Biochemist: The target is a MoaD/ThiS family protein from Streptosporangiales.

Target sequence: MTTFRVSGALLRFTDFQPRLRVADGTVQSAIDELVGRYPGMAEVLYDRNGRLRRTHRFALNGELLTGRFLHLEVGSDDQIDILLAVSGG

Starting antibody Fv: VH: DVKLVESGGGLVKLGGSLKLSCAASGFTFSDHTMSWVRQTPEKRLELVAVIEGEFGPTYYPDTVKGRFTISRDNAQNTLYLQMSSLKSEDTALYYCARTDGSFTRYFDYWGQGTTLTVSS VL: DVVMTQTPLSLPVSLGDQASISCRSSQSLLDDDGINLLHWYLQKPGQSPKLLIYKASNRFSGVPDRFSGSGSGTDFTLKISRVEAEDLGVYFCSQGLIVDVTFGGGTKLEIK

A model of the two together, with the target as the first chain:
Amino acid sequence: MTTFRVSGALLRFTDFQPRLRVADGTVQSAIDELVGRYPGMAEVLYDRNGRLRRTHRFALNGELLTGRFLHLEVGSDDQIDILLAVSGG
Amino acid sequence: DVKLVESGGGLVKLGGSLKLSCAASGFTFSDHTMSWVRQTPEKRLELVAVIEGEFGPTYYPDTVKGRFTISRDNAQNTLYLQMSSLKSEDTALYYCARTDGSFTRYFDYWGQGTTLTVSS
Amino acid sequence: DVVMTQTPLSLPVSLGDQASISCRSSQSLLDDDGINLLHWYLQKPGQSPKLLIYKASNRFSGVPDRFSGSGSGTDFTLKISRVEAEDLGVYFCSQGLIVDVTFGGGTKLEIK
Repeated sequence: MTTFRVSGALLRFTDFQPRLRVADGTVQSAIDELVGRYPGMAEVLYDRNGRLRRTHRFALNGELLTGRFLHLEVGSDDQIDILLAVSGG
Repeated sequence: DVKLVESGGGLVKLGGSLKLSCAASGFTFSDHTMSWVRQTPEKRLELVAVIEGEFGPTYYPDTVKGRFTISRDNAQNTLYLQMSSLKSEDTALYYCARTDGSFTRYFDYWGQGTTLTVSS
Repeated sequence: DVVMTQTPLSLPVSLGDQASISCRSSQSLLDDDGINLLHWYLQKPGQSPKLLIYKASNRFSGVPDRFSGSGSGTDFTLKISRVEAEDLGVYFCSQGLIVDVTFGGGTKLEIK
């Protein structure tokens, strides 16, 4: 199982569970499973064209992801963080 | 007032190590992405490292990845940069920089910088 | 990598002149919401850089309205309608599209 860590505005969609386990696979398959479990996240995570919003940041095992990362493989020791863009401090 | 004060710069030999600090005040430190940005002797600006406030994920350009470690102490409002395996191209003025809560979009406040000189 | 190219490298002016600085990126800086993630900084002599314009056209707090930013995609311009002595220094553009923030090489605004 791969672990998602969520906080901030995303917590309202996960019944305030800050850590969620999903099947191993890719970053994309992990996000798909998360959104399938919590459909309310789709509006926040995706743009109107169904693509992941670039304003949000994702990290894998504490390293911020850049470029094309959705294909990266994830396993049972891996953790994905989702950090929403926020305005002001 | 937002205030960022870097310290810990100095003269270091090739292959050496040094740790920089940045004291932050005037804002909720843990809410902000923090970065180190350096200015080379040629006056070019280069991102060195990024650390998010939430969970603390990091980013490093390839030029420093594996040699530099950014960290933060949210209880002490302090940002750090641990540097090792220093090269002559690491000679620069190192700035501590903050975003407005947008992840690494722009740097709204900068410190005064601290100088690292790497001698051969 | 997103490469940022500024022109000119040096811009000599007389006080009161209009000044214009160009910044070009190797790829579009439009995000998925149509926002240009291009920013401008001014580094006055002996000082650290300070944010001037964010998201192509928004003036940061305290920045006079004689500064304006424009452009979209890959081509951006910073204009100063009437140059004053406190405007002298080096101007840098940067992109915030990806986490690996990159800067232009700078444009030095100086007196003729």

Structural biologist: All structures here are computed, and effects on binding are judged from those models rather than measured.

Biochemist: Numbering each chain sequentially, with H: for heavy, L: for light and no prefix for the target, would H:P57A make the binder better?

Structural biologist: Probably, yes. In CDR-H2, H:Pro57 packs against Ala59, Gly62, Leu64 and Leu83. Alanine keeps only Leu64, and H:Thr58 loses a hydrogen bond to the Gly62 backbone. Lost contacts don't explain a gain; perhaps the loop sits better without the rigid ring. This mutant becomes the working design.

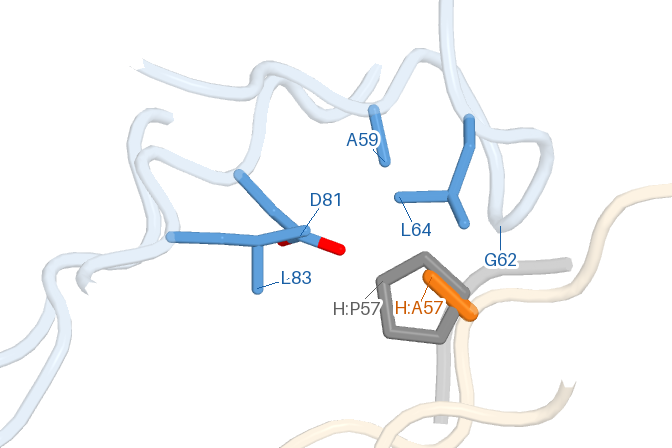
H:P57A beside Ala59, Gly62, Leu64 and Leu83, with the old side chain gray, the new one orange and target residues blue. The close-ups each come from a single predicted structure, whose polar contacts are dashed; the text counts only contacts that most of the models share.

Biochemist: What's the verdict on H:G101N?

Structural biologist: Neutral, with predicted binding unchanged. In CDR-H3, H:Gly101 makes a backbone hydrogen bond with Val86, which asparagine only grazes. H:Ser102 gains a backbone hydrogen bond to Arg57, while H:Phe103 loses Leu84. These changes may cancel, and glycine stays.

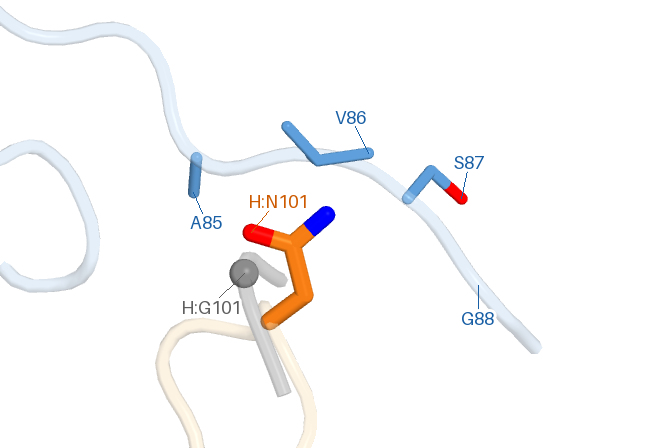
H:G101N near Ala85, Val86 and Ser87.

Biochemist: Does H:R105P make this a better binder?

Structural biologist: Yes, the models say it does. H:Arg105 in CDR-H3 lies against Arg57, putting two positive charges together. Proline hardly reaches that residue, so relief of repulsion is the likely benefit, even though H:Phe103 loses contact with Leu84. The mutation joins the working design.

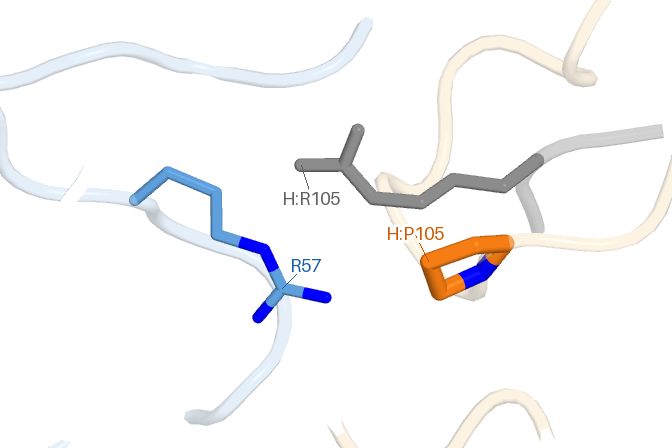
H:R105P next to Arg57.

Biochemist: How would binding shift with L:V99T?

Structural biologist: It would probably not shift. L:Val99 in CDR-L3 only brushes Leu64 and Thr66. Threonine hydrogen-bonds to Arg57, and L:Leu30 gains a backbone hydrogen bond to Arg54. Such bonds may merely replace ones made with water. Valine stays.

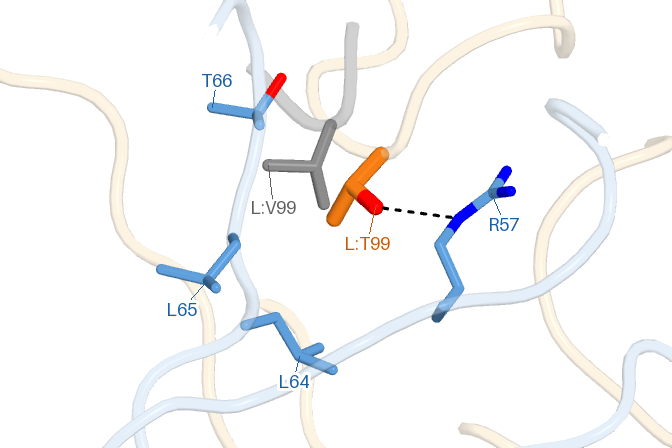
L:V99T among Arg57, Leu64 and Thr66.

Biochemist: Would H:F55Y/H:F103Y improve the binder?

Structural biologist: Probably not; it looks worse. H:Phe55 in CDR-H2 covers Arg5, Val6, Ser7, Asp81 and Leu83. Tyrosine hydrogen-bonds to Ser7 but loses Val6, and H:Glu54 loses its Ser7 packing and its bond to the Gly8 backbone. In CDR-H3, H:Tyr103 keeps Ala85 but trades Arg57 and Leu83 for Thr55. Either added hydroxyl could be responsible, and both phenylalanines stay.

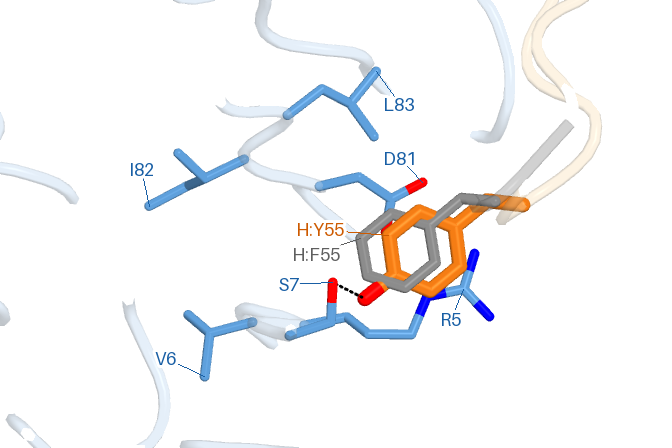
H:F55Y beside Arg5, Val6, Ser7, Asp81 and Leu83.

Biochemist: What's the verdict on L:I98D?

Structural biologist: Favourable: predicted binding improves. L:Ile98 in CDR-L3 has no lasting contact with the target. Aspartate rests against Thr66 and hydrogen-bonds to the Gly67 backbone, so a short polar side chain seems to anchor this loop where a hydrophobic one cannot. It goes into the working design.

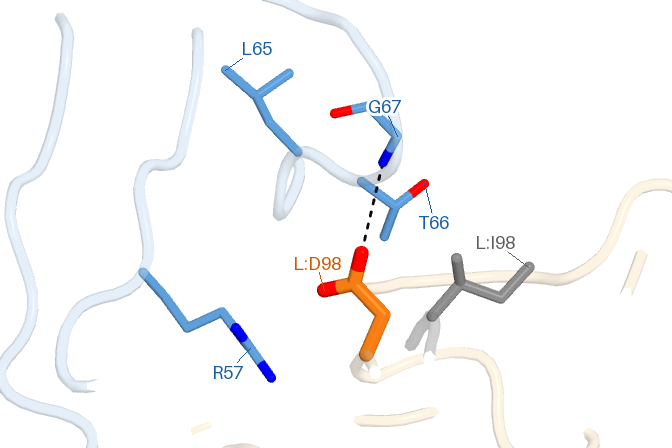
L:I98D near Thr66 and Gly67.

Biochemist: Does H:G101N/L:D32E give a better binder?

Structural biologist: No, it's predicted to be no different. In CDR-L1, L:Asp32 sits near the like-charged Asp47, whereas the longer glutamate packs against Arg51 and forms a salt bridge with Arg54. H:Asn101 loses glycine's faint contacts with Ala85, Val86 and Ser87. Despite the attractive charge pairing, neither mutation is kept.

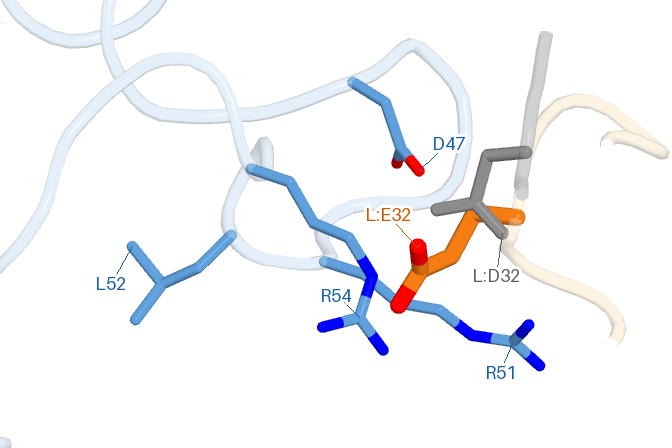
L:D32E among Asp47, Arg51 and Arg54.

Biochemist: How would binding respond to H:G101N alone on the current working design?

Structural biologist: It would probably stay put. Glycine skims Ala85, Val86 and Ser87, and asparagine skims just the first two. The amide finds no partner, and glycine remains.

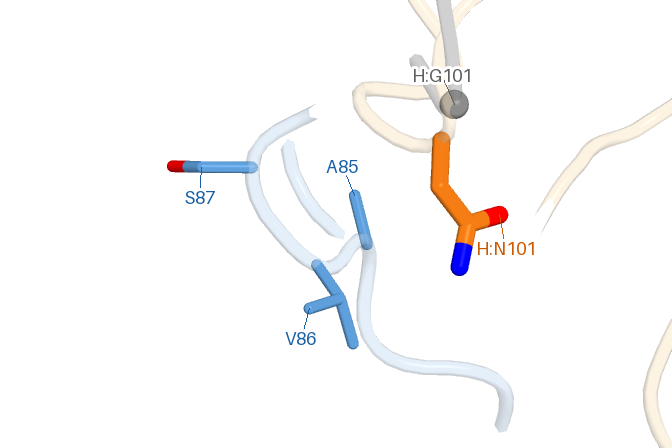
H:G101N beside Ala85, Val86 and Ser87.

Biochemist: Would H:E52D make the binder better?

Structural biologist: Probably not; it looks unchanged. H:Glu52 in CDR-H2 packs against Leu83, and so does the shorter aspartate, though H:Ala57 loses its contact with Gly62. Either acid's length seems adequate here, and glutamate stays.

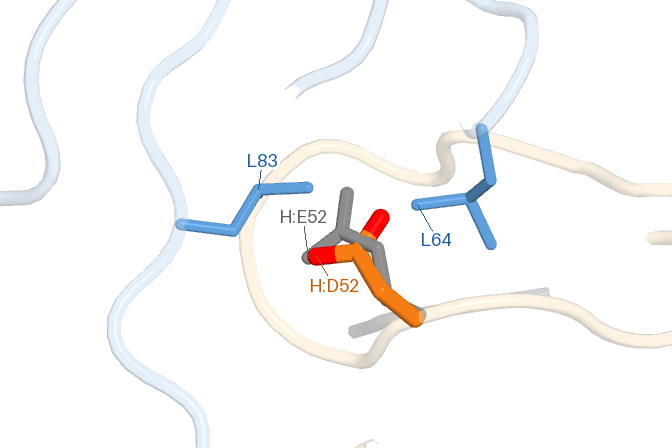
H:E52D near Leu64 and Leu83.

Biochemist: What's the verdict on L:D32L?

Structural biologist: Neutral in the prediction. Leucine removes the negative charge near Asp47 and leans on Arg51. That repulsion apparently costs little, perhaps because water screens it. The mutant is set aside.

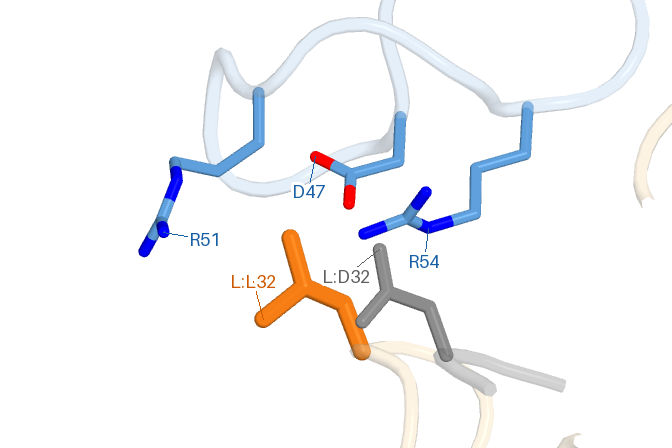
L:D32L with Asp47, Arg51 and Arg54.

Biochemist: Does H:E52P make this a better binder?

Structural biologist: No, a much worse one by prediction. Proline keeps glutamate's Leu83 contact and adds Leu64, and L:Asp32 gains Arg51, while H:Ala57 loses Gly62. Those changes hardly explain so large a drop. Since aspartate is tolerated, I suspect proline's constrained backbone distorts CDR-H2, though losing the charge could matter too. Glutamate stays.

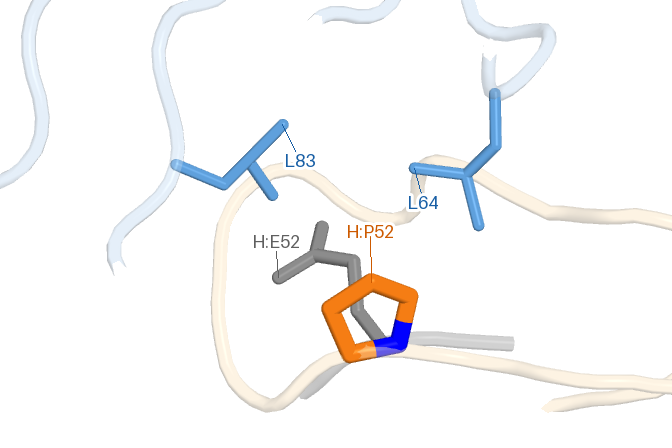
H:E52P beside Leu64 and Leu83.

Biochemist: How would binding shift if the binder took back its proline, with H:A57P?

Structural biologist: It would likely weaken sharply. H:Ala57 touches Gly62 and Leu64. Proline adds Ala59 and Leu83, and H:Glu52 gains Leu64. In both directions, then, alanine is preferred despite touching less, which suggests that the ring crowds this surface or strains the loop. Alanine stays.

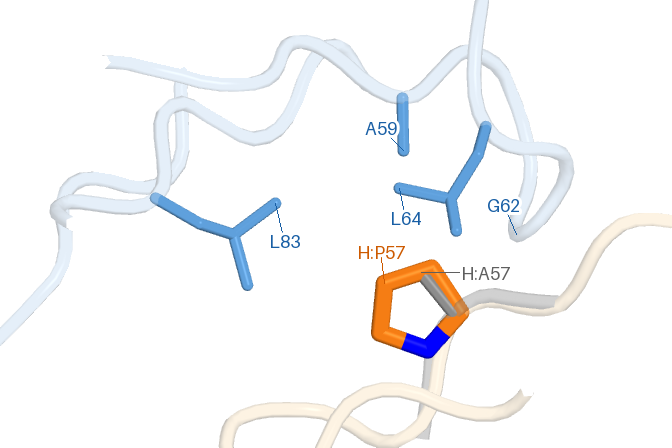
H:A57P against Ala59, Gly62, Leu64 and Leu83.

Biochemist: Would H:F55S/H:S102G improve the binder?

Structural biologist: Probably not; it looks far worse. Of the broad patch under H:Phe55, serine retains only Leu83. H:Glu54 lets go of Ser7, and H:Glu52 moves from Leu83 to Leu64. Position 102 in CDR-H3 makes only glancing contacts either way. Losing the ring is the likelier cause, but this mutant can't separate the two mutations, and neither is kept.

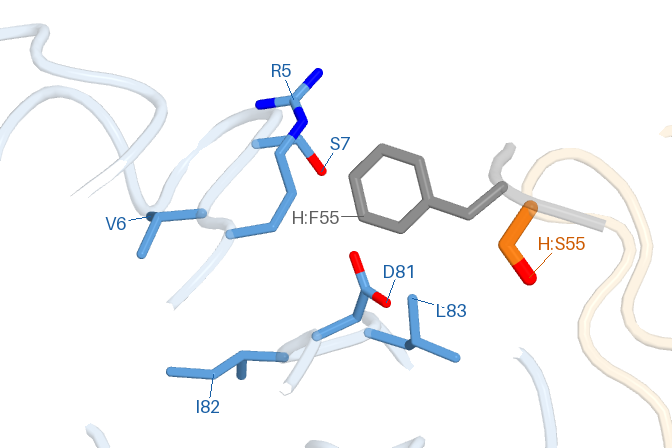
H:F55S beside Arg5, Val6, Ser7, Asp81 and Leu83.

Biochemist: What's the verdict on L:D32W?

Structural biologist: Neutral; modelled binding is unchanged. Where aspartate merely sits near Asp47, tryptophan spreads over Asp47, Arg51, Leu52, Arg53 and Arg54 and hydrogen-bonds to the Leu52 backbone. Covering this highly charged patch may cost as much in displaced water as it earns. Aspartate stays.

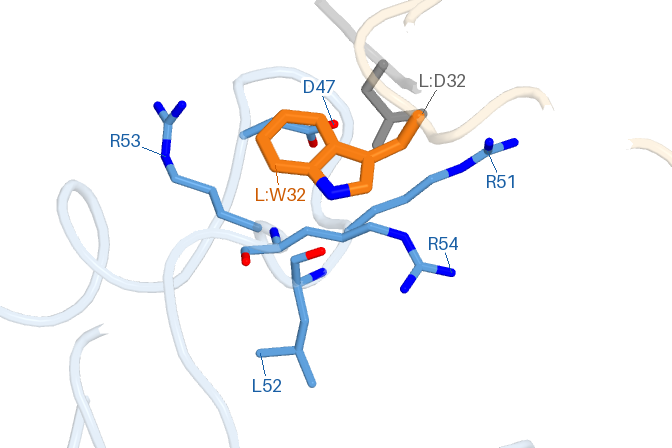
L:D32W against Asp47, Arg51, Leu52, Arg53 and Arg54.

Biochemist: Does H:T99I/L:D31S give a better binder?

Structural biologist: Yes, it's predicted to. H:Thr99 in CDR-H3 has no stable target contact, and isoleucine just reaches Ser87. In CDR-L1, position 31 brushes Arg54 as either aspartate or serine. L:Asp32 gains Arg51, L:Asp33 comes near the like-charged Asp47, and H:Phe103 loses Ala85 and both its packing and its backbone hydrogen bond with Arg57. These contacts don't explain the gain, and neither mutation can be credited alone. Both enter the working design.

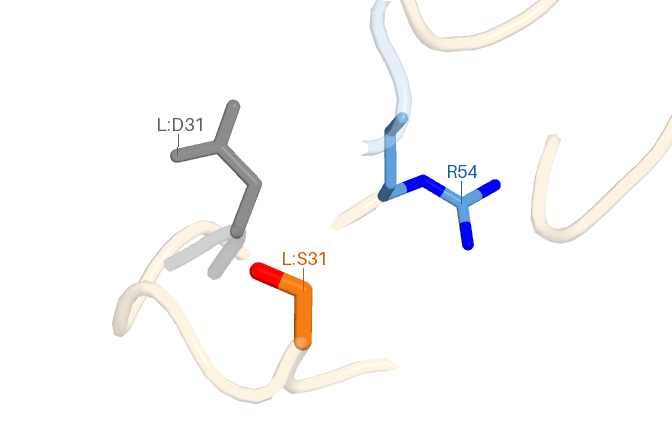
L:D31S near Arg54.

Biochemist: How would binding change on returning to isoleucine with L:D98I?

Structural biologist: It would likely weaken a great deal. The Thr66 packing and the hydrogen bond to the Gly67 backbone both vanish. L:Val99 loses Arg57 and Leu64, while H:Phe103 shifts from Rg54 to Arg57 and Leu83. This supports the idea that L:Asp98 holds CDR-L3 on the target, and it stays.

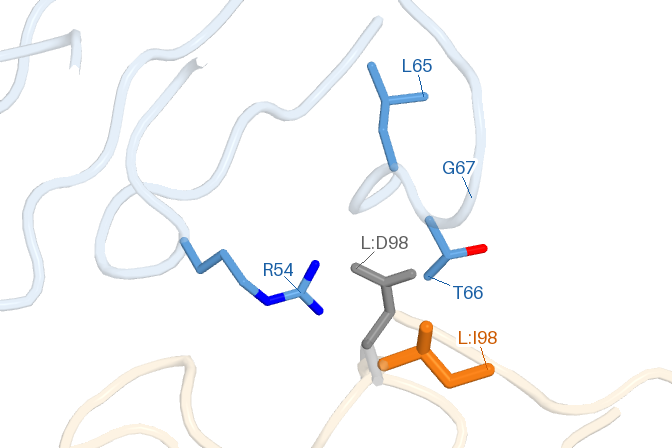
L:D98I near Arg54, Thr66 and Gly67.

Biochemist: Would H:F55L make the binder better?

Structural biologist: Probably not; it looks worse. Leucine keeps Arg5, Asp81 and Leu83 but misses Val6 and Ser7. H:Glu54 also loses its hydrogen bond to Ser7, and H:Ala57 loses Gly62. Hydrophobicity alone seems insufficient without the ring's flat breadth, so phenylalanine stays.

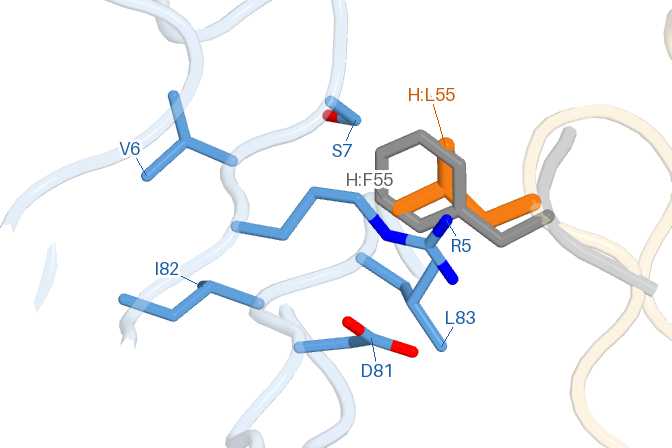
H:F55L beside Arg5, Val6, Ser7, Asp81 and Leu83.

Biochemist: What's the verdict on H:G101N now that H:Ile99 and L:Ser31 are present?

Structural biologist: Neutral, with no change in predicted binding. Glycine lightly touches Ala85, Val86 and Ser87. Asparagine now packs against Val86 and Ser87 and hydrogen-bonds to the Ser87 backbone, and H:His32 gains Ser87. The target's tail may be too mobile for these contacts to pay. Glycine stays.

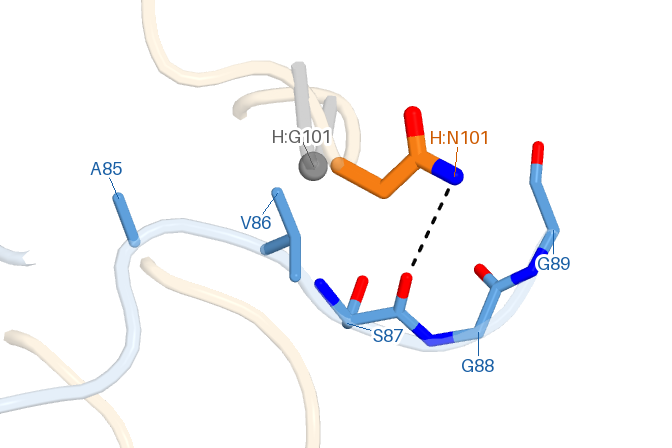
H:G101N beside Ala85, Val86, Ser87 and Gly88.

Biochemist: Which design comes out best overall?

Structural biologist: The one carrying H:P57A/H:T99I/H:R105P/L:D31S/L:I98D. It is predicted to bind far better than the start, with a confidently modelled interface.

Final sequence: VH: DVKLVESGGGLVKLGGSLKLSCAASGFTFSDHTMSWVRQTPEKRLELVAVIEGEFGATYYPDTVKGRFTISRDNAQNTLYLQMSSLKSEDTALYYCARIDGSFTPYFDYWGQGTTLTVSS VL: DVVMTQTPLSLPVSLGDQASISCRSSQSLLSDDGINLLHWYLQKPGQSPKLLIYKASNRFSGVPDRFSGSGSGTDFTLKISRVEAEDLGVYFCSQGLDVDVTFGGGTKLEIK

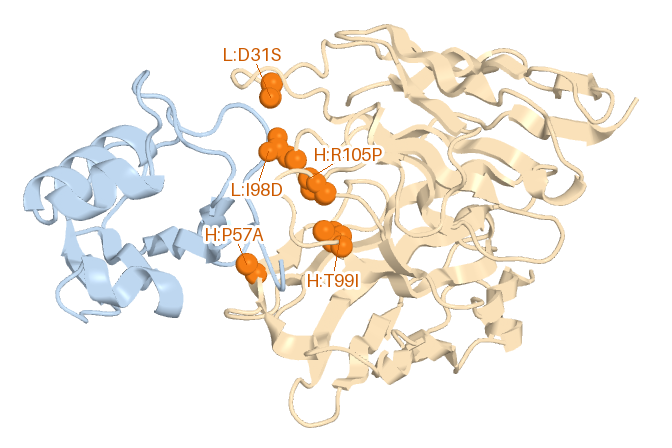
The whole final complex, with the target pale blue, the binder pale orange and side chains that differ from the start as orange spheres.

Biochemist: So what does this target want from a binder?

Structural biologist: The predictions favour two main anchors. In CDR-H2, H:Phe55 lays its ring across Arg5, Val6, Ser7, Asp81 and Leu83, with H:Glu54 hydrogen-bonding to Ser7 and Gly8. A small H:Ala57 sits beside H:Thr58, whose backbone pairs with Gly62 and Leu64, and position 52 accepts either acid. Nearby, H:Tyr59 packs against Leu64 and Thr66, and framework H:Lys65 forms a salt bridge with Glu63. In CDR-L3, the short, polar L:Asp98 engages Thr66 and the Gly67 backbone.

The models also favour proline over arginine at H:105, facing Arg57, and H:Ile99 with L:Ser31 as a pair. They argue against proline at H:52 or H:57, leucine at H:55, isoleucine at L:98, and the double mutants that put tyrosine or serine at H:55. The extra contacts seen at L:32, L:99 and H:101 bring no predicted gain, so touching more of this target is not enough in itself.